Student: The target is a bacterial nuclear transport factor 2 family protein: MTPEEQLIQRYFEAFNRHDIEGVMACFHDHPLIVDSEGRRFEGREEVRRHYETSFALFPDGRCDLRLLTGHDGHGVAESLFHGTRPREGKVVEALGAEVVEVVNDKIKEIRDYHRPAPAKAA

The starting nanobody is: EVQLVESGGGLVQAGGSLGLSCSASGLIFSSAMFGWYRQAPGKQREFVARITDSGNTLYADTVKGRFTISRDNAKNTVYLQMNSLKPEDTAVYYCSSLDSEERLYWGQGTLVTVSS

In silico complex, binder last:
Amino acid sequence: MTPEEQLIQRYFEAFNRHDIEGVMACFHDHPLIVDSEGRRFEGREEVRRHYETSFALFPDGRCDLRLLTGHDGHGVAESLFHGTRPREGKVVEALGAEVVEVVNDKIKEIRDYHRPAPAKAA
Amino acid sequence: EVQLVESGGGLVQAGGSLGLSCSASGLIFSSAMFGWYRQAPGKQREFVARITDSGNTLYADTVKGRFTISRDNAKNTVYLQMNSLKPEDTAVYYCSSLDSEERLYWGQGTLVTVSS
């Protein structure tokens, strides 16, 4: 595995444990996330809140990594997100990809392209 | 401005009980979900309990049967009743809120110390 691939794999493993400190340890000092709706989360505090919100909204949430490639400061990870909305009790699944920029062995930017899908239990 | 203010922390002997309160302002209380988290020194913040706007509860396995989360919409207050306390329950306890727009807010925390 390349260093980029190893970093991204550690990021997914921390995400799936809901380990906020493990997730944040993968990020650069000045990170950026752009989500699938175009919302921007700039800097470590906004990025931390982005993940804390996901963990609070989906206590059972996890991403099953399907495809990972990375080299020369770039990575792409395809994954399937699973979670249950707490108010409705409905399963949410979202297949998509994240384009990752790596600087100094840290994630500098993620652009998220997960496809929204209808809840299966509806 | 959303504000969550915890109170009720303190020193208690093992086997004892303590009730925490969280007063919320600046949000529509009846449509928000609320949670309690805790952080022991040198450890990551961990989930304790959550209550939805409809009153459904969820507890971490480590506190099930000992802790009870509740809410009073008339007083804009969330409670955590902690019984059968153990030294392992020593932590700063944080109230959290997820509003109807899925925005997450945190209180400043209240320290609970359980002596052996």

Tutor: Every structure and outcome here is a computed prediction, with nothing measured in a lab.

Student: Numbering each chain sequentially, does the nanobody mutation M33W improve recognition of the target?

Tutor: No, predicted recognition is far worse. In the parent, M33 in CDR1 rests against the target's loop residues P86 and R87. With tryptophan, the nanobody cannot be placed reliably on the target. The large indole may not fit beside that loop.

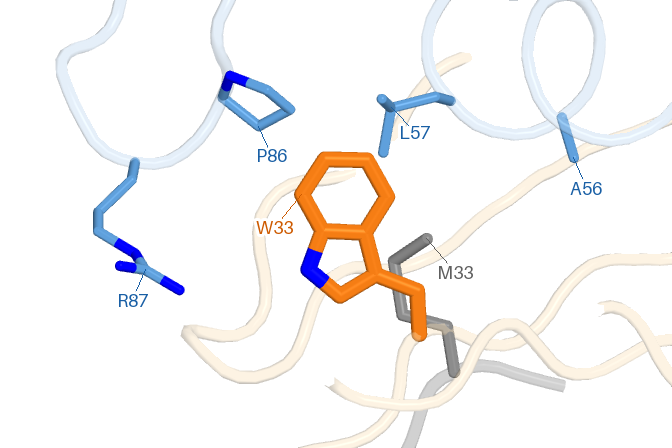
M33W near target A56, L57, P86 and R87, with the old side chain gray, the new one orange and target residues blue. Dashes in these pictures mark polar contacts in a single prediction; the discussion ignores those that don't recur across predictions.

Student: Is M33H+S54D a favourable change for binding?

Tutor: It is predicted to be neutral, so the parent stays. H33 keeps methionine's contacts with target P86 and R87. In CDR2, S54 has no stable partner, and D54 only grazes target R87, forming no salt bridge despite the opposite charges.

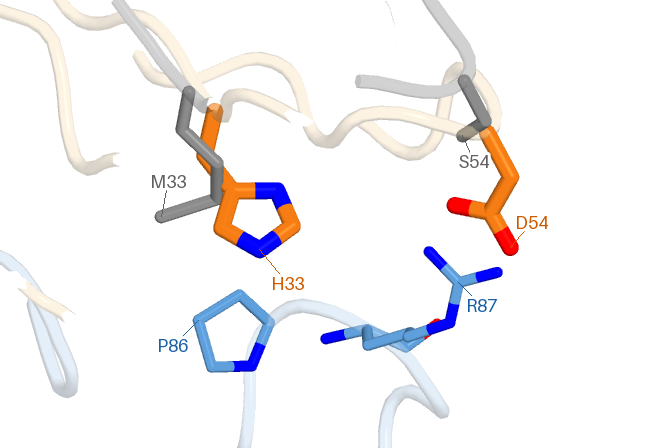
M33H+S54D with target P86 and R87.

Student: Is it true that L104H would leave binding unaffected?

Tutor: Yes, predicted binding is essentially unaffected, and the mutation is not kept. L104 in CDR3 lies against target E52 and T53, and its backbone hydrogen-bonds to target R49. Histidine only brushes target E52 and A56. Elsewhere, binder R50 gains contacts with target L57 and P59, while binder S31 and M33 let go of target R87. The gains and losses may cancel.

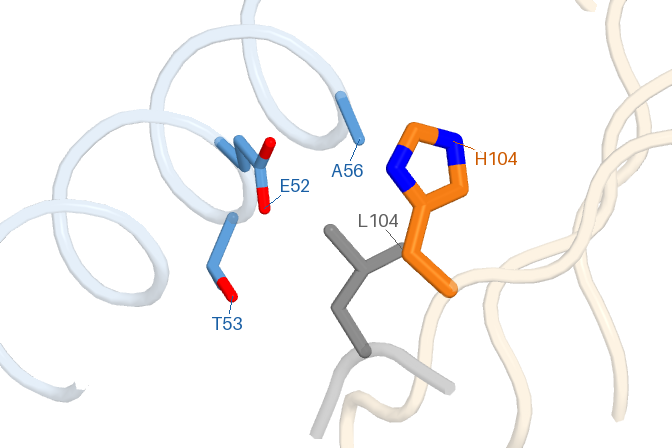
L104H with target E52, T53 and A56.

Student: Does R50M make this a weaker binder?

Tutor: No, it is predicted to be a far stronger one, and it becomes the parent. R50 in CDR2 hardly reaches target P59 and P86, whereas methionine settles against both, although binder M33 loses its contact with P86. A flexible, nonpolar side chain plausibly suits the two proline rings better than a charged one that is poorly engaged in this parent.

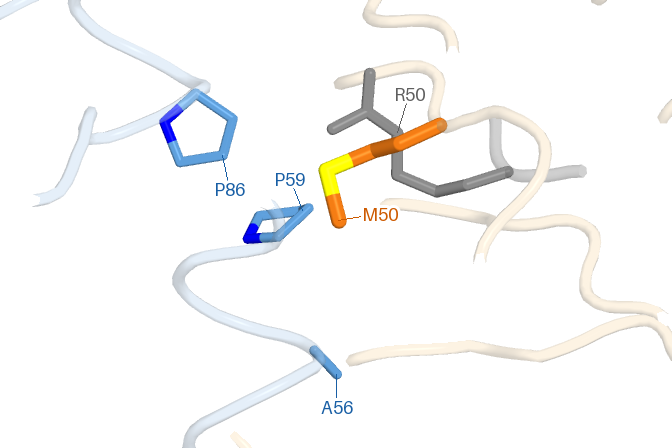
R50M with target A56, P59 and P86.

Student: Evaluate T52R+L104I: better binder, worse binder, or equivalent?

Tutor: A far worse binder by prediction, with no dependable bound arrangement. In the parent, T52 sits against target P86 and R87, and L104 against the target's helical E52 and A56. Arginine could crowd the loop and repel R87, while isoleucine's earlier branching could spoil the fit on the helix. Either or both could be responsible.

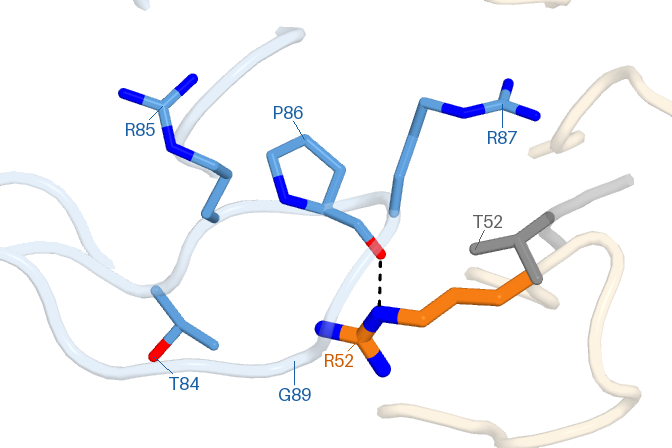
T52R with target T84, R85, P86, R87 and G89.

Student: Does A32S confer improved recognition?

Tutor: No, modelled recognition is unaffected, and the parent stays. Neither alanine nor serine at this CDR1 position makes a lasting contact with the target, so the added hydroxyl seems to have little to offer.

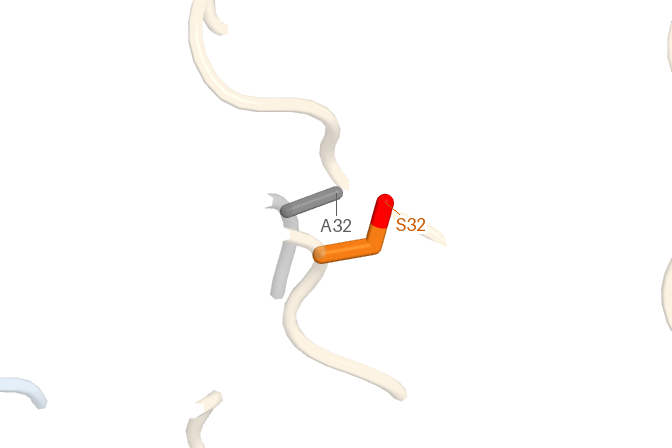
A32S, with no target residue close enough to be drawn.

Student: Could you say whether M33D is favourable for binding?

Tutor: It is predicted to be unfavourable. Aspartate keeps methionine's contact with target R87 and adds a salt bridge to it, so the contacts alone do not explain the drop. One possibility is that stripping water from the carboxylate costs more than the charge pair returns.

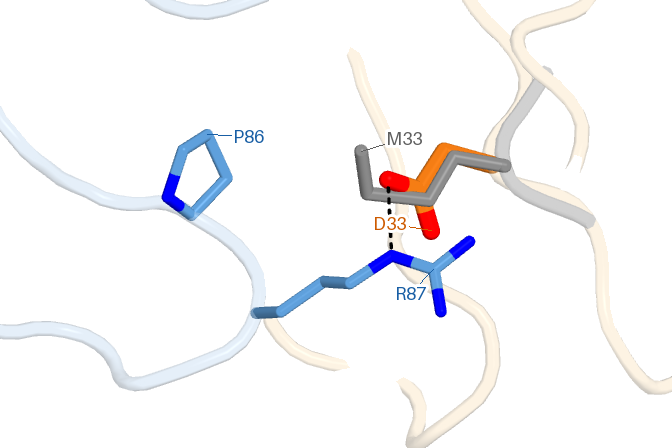
M33D with target P86 and R87.

Student: Would L104F leave binding unaffected?

Tutor: No, predicted binding drops sharply. Leucine lies on target E52 and A56, and the phenylalanine mutant has no convincing placement. A broad, rigid ring may fit that helical surface poorly. The smaller histidine was tolerated in the earlier parent, so the difficulty is probably not rings as such.

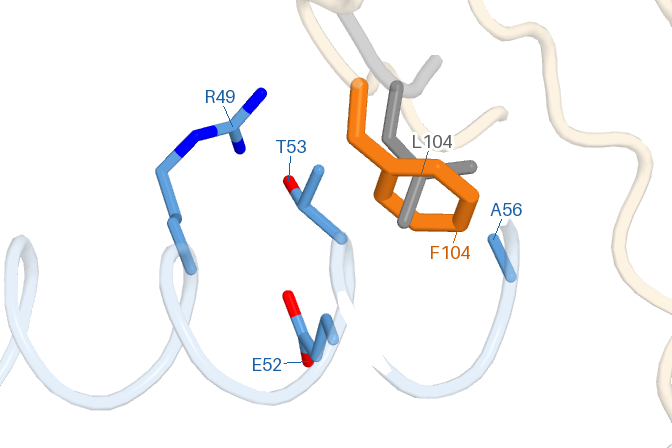
L104F with target R49, E52, T53 and A56.

Student: Does N56F weaken the binder?

Tutor: Yes, it is predicted to be weaker. N56 in CDR2 only skims target P86 and R87. Phenylalanine instead leans on target T84 and G89, and binder M33 regains target P86. These added contacts do not account for the loss, though the edge of this loop may prefer a polar neighbour.

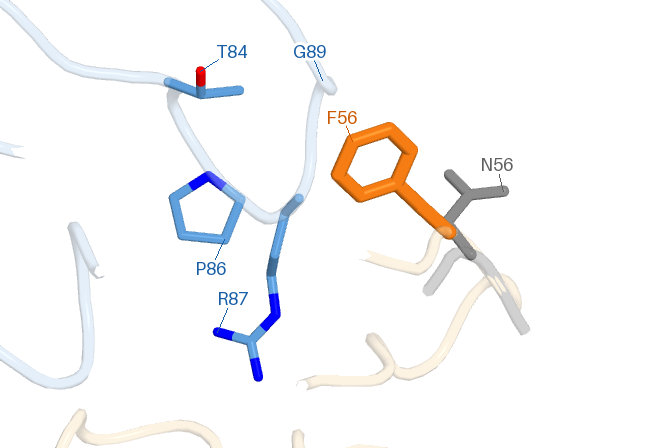
N56F with target T84, P86, R87 and G89.

Student: How does T52L+L98Y compare: better, worse, or equivalent?

Tutor: Far worse in predicted binding, and no reliable complex emerges. The parent's T52 meets target P86 and R87, while L98 in CDR3 covers target A56 and L57, a small nonpolar patch that suits leucine. Both mutations add bulk where contact already exists, so crowding is plausible, but neither is tested alone.

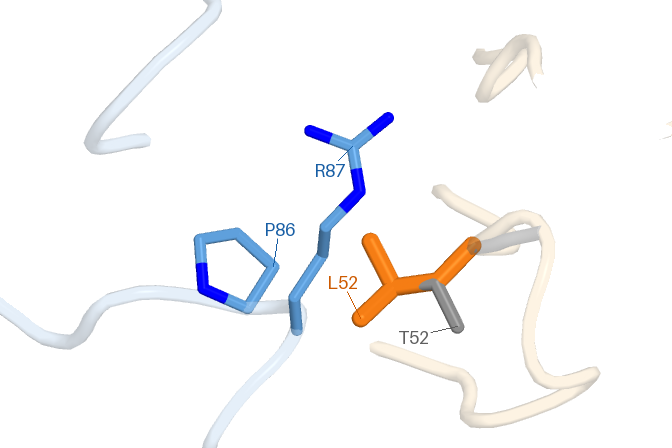
T52L laid onto the parent's pose, with target P86 and R87.

Student: Does M33V improve recognition?

Tutor: No, predicted recognition worsens. Valine still touches target R87, as methionine does, so no lost contact explains it. Its short, branched shape may fill the space less well. Taken together, the mutants at binder position 33 suggest a need for some reach without tryptophan's bulk.

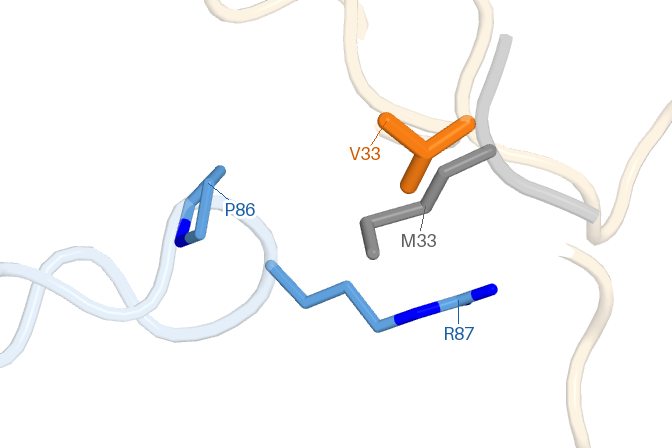
M33V with target P86 and R87.

Student: Is D53F a favourable change?

Tutor: No, it is predicted to be strongly unfavourable. D53 in CDR2 forms a salt bridge with target R87, and with phenylalanine the binding arrangement becomes uncertain. Losing the charge pair is a likely cause, although the added ring could also get in the way.

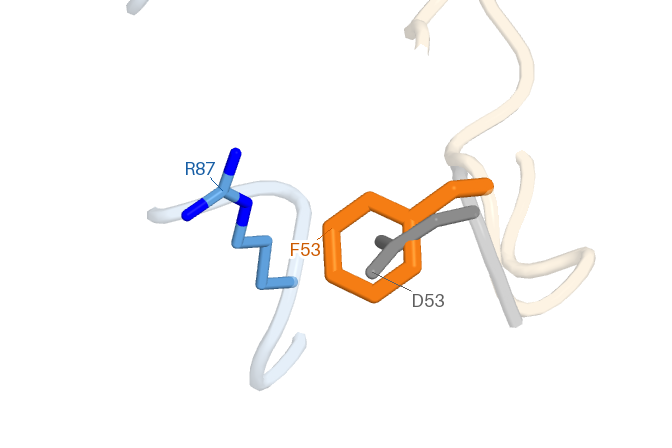
D53F with target R87.

Student: Is it true that T52S would leave binding as it is?

Tutor: No, binding is predicted to rise, and this mutant becomes the parent, carrying R50M+T52S. Threonine rests against target P86 and R87, while serine stays on P86 and hydrogen-bonds to its backbone. Binder S54 and N56 also gain hydrogen bonds to the backbone of target R87 and P86, respectively, and binder M33 returns to P86. Removing a methyl group while keeping the hydroxyl may let CDR2 sit more snugly along the loop.

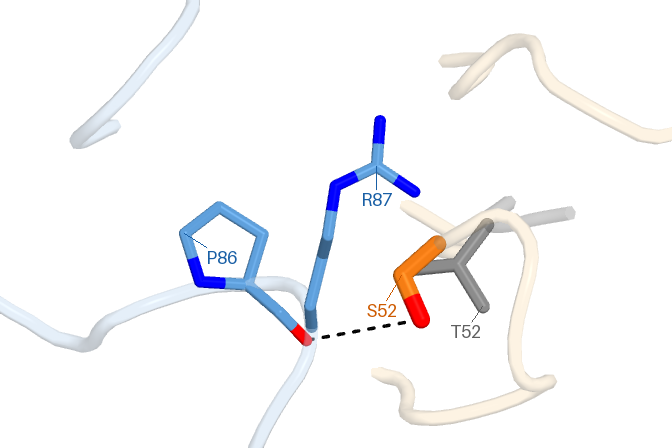
T52S with target P86 and R87.

Student: Does N56G make it a weaker binder?

Tutor: Yes, the prediction is weaker binding. In this parent, N56 hydrogen-bonds to the backbone of target P86 and R87 and lies against target G89. Glycine keeps only a faint contact with P86. Binder S52 picks up R87, but binder M33 loses P86. The amide probably helps fasten the loops together, and glycine may also make CDR2 floppier.

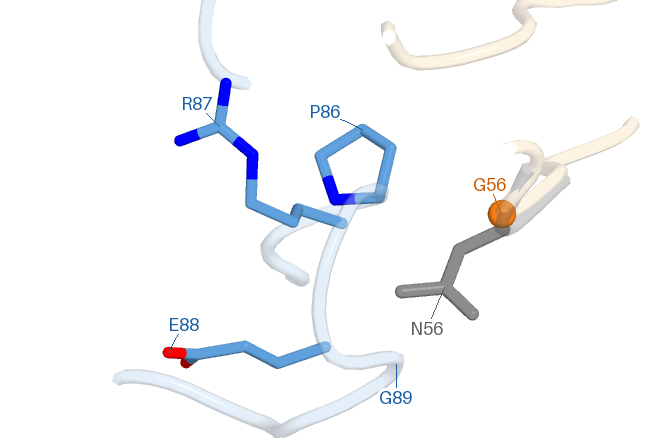
N56G with target P86, R87, E88 and G89.

Student: Evaluate S31D: better, worse, or equivalent?

Tutor: Equivalent in predicted binding, so it is not carried forward. S31 in CDR1 is only marginally in contact with target R87. D31 hydrogen-bonds to that residue, but through its own backbone, and the new carboxylate forms no salt bridge. That may be why the extra charge brings no clear benefit.

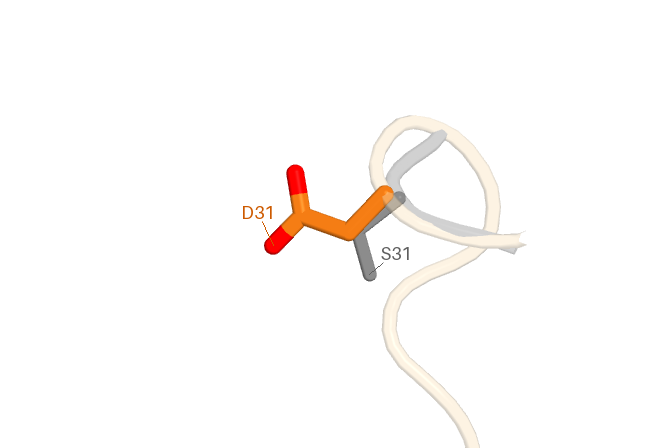
S31D, with no target residue near enough to be drawn.

Student: Does M50R+S54T confer improved recognition?

Tutor: Yes, predicted recognition improves, and both mutations are kept. The restored R50 lies against target P59 and P86, as methionine does, and adds a hydrogen bond to the backbone of target L57. T54 keeps serine's hydrogen bond to the backbone of target R87 and also nestles against that residue. Binder N56 loses its bond to target P86.

Arginine is much better engaged here than in the starting nanobody, perhaps because S52 and T54 change how CDR2 sits. Since the two mutations arrive together, neither can take the credit alone.

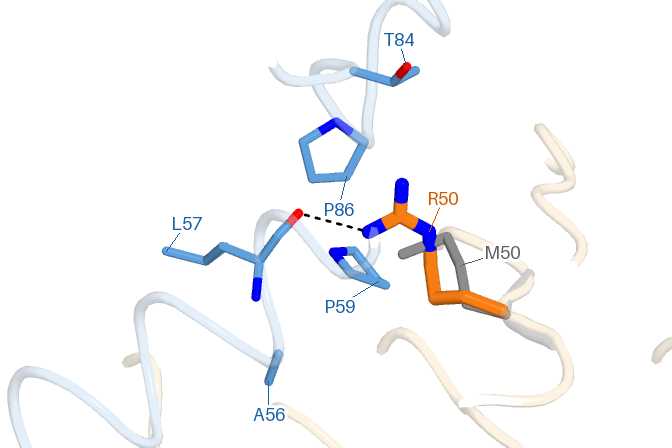
M50R with target A56, L57, P59, T84 and P86.

Student: Which design comes out best overall?

Tutor: That mutant does, with far better predicted binding than the start and a confidently modelled interface. Because position 50 is arginine again, it differs from the start only by T52S+S54T.

Its sequence is: EVQLVESGGGLVQAGGSLGLSCSASGLIFSSAMFGWYRQAPGKQREFVARISDTGNTLYADTVKGRFTISRDNAKNTVYLQMNSLKPEDTAVYYCSSLDSEERLYWGQGTLVTVSS

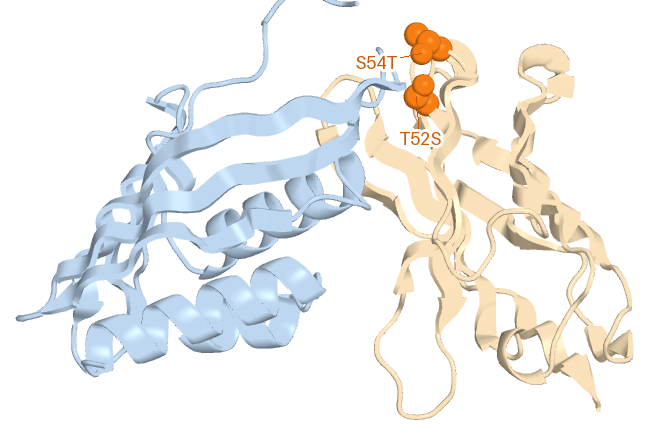
The whole final complex, with the target pale blue, the binder pale orange and the side chains changed by T52S+S54T as orange spheres.

Student: What does this target want from a binder?

Tutor: The predictions favour a close, polar fit between CDR2 and the target loop from P86 to G89. On the binder, that means a small hydroxyl side chain at 52, serine or threonine at 54 and asparagine at 56, all hydrogen-bonding to the loop's backbone, with aspartate at 53 pairing with target R87. Binder position 50 is best served by a long side chain lying against target P59 and P86. Methionine does this, and so does arginine alongside S52 and T54, so a residue displaced early can be worth revisiting once its neighbours change.

Around that core, the favoured design keeps M33 on target P86, F47 and L58 on target P59, and Q44 by target H18 and D19. Its CDR3 meets the target helix, with L98 on L57, E102 on T53 and L104 on E52 and A56. Of these supporting positions, only 33 and 104 are mutated alone, and nothing tried there beats methionine and leucine.

The predictions disfavour tryptophan, valine or aspartate at binder position 33, phenylalanine at 53, 56 or 104, and glycine at 56. Larger residues at 52 also look risky, though that evidence comes only from double mutants. Extra acidic residues around target R87 bring no predicted gain, so the favoured approach is to keep the existing salt bridge and refine the packing and backbone hydrogen bonds around it.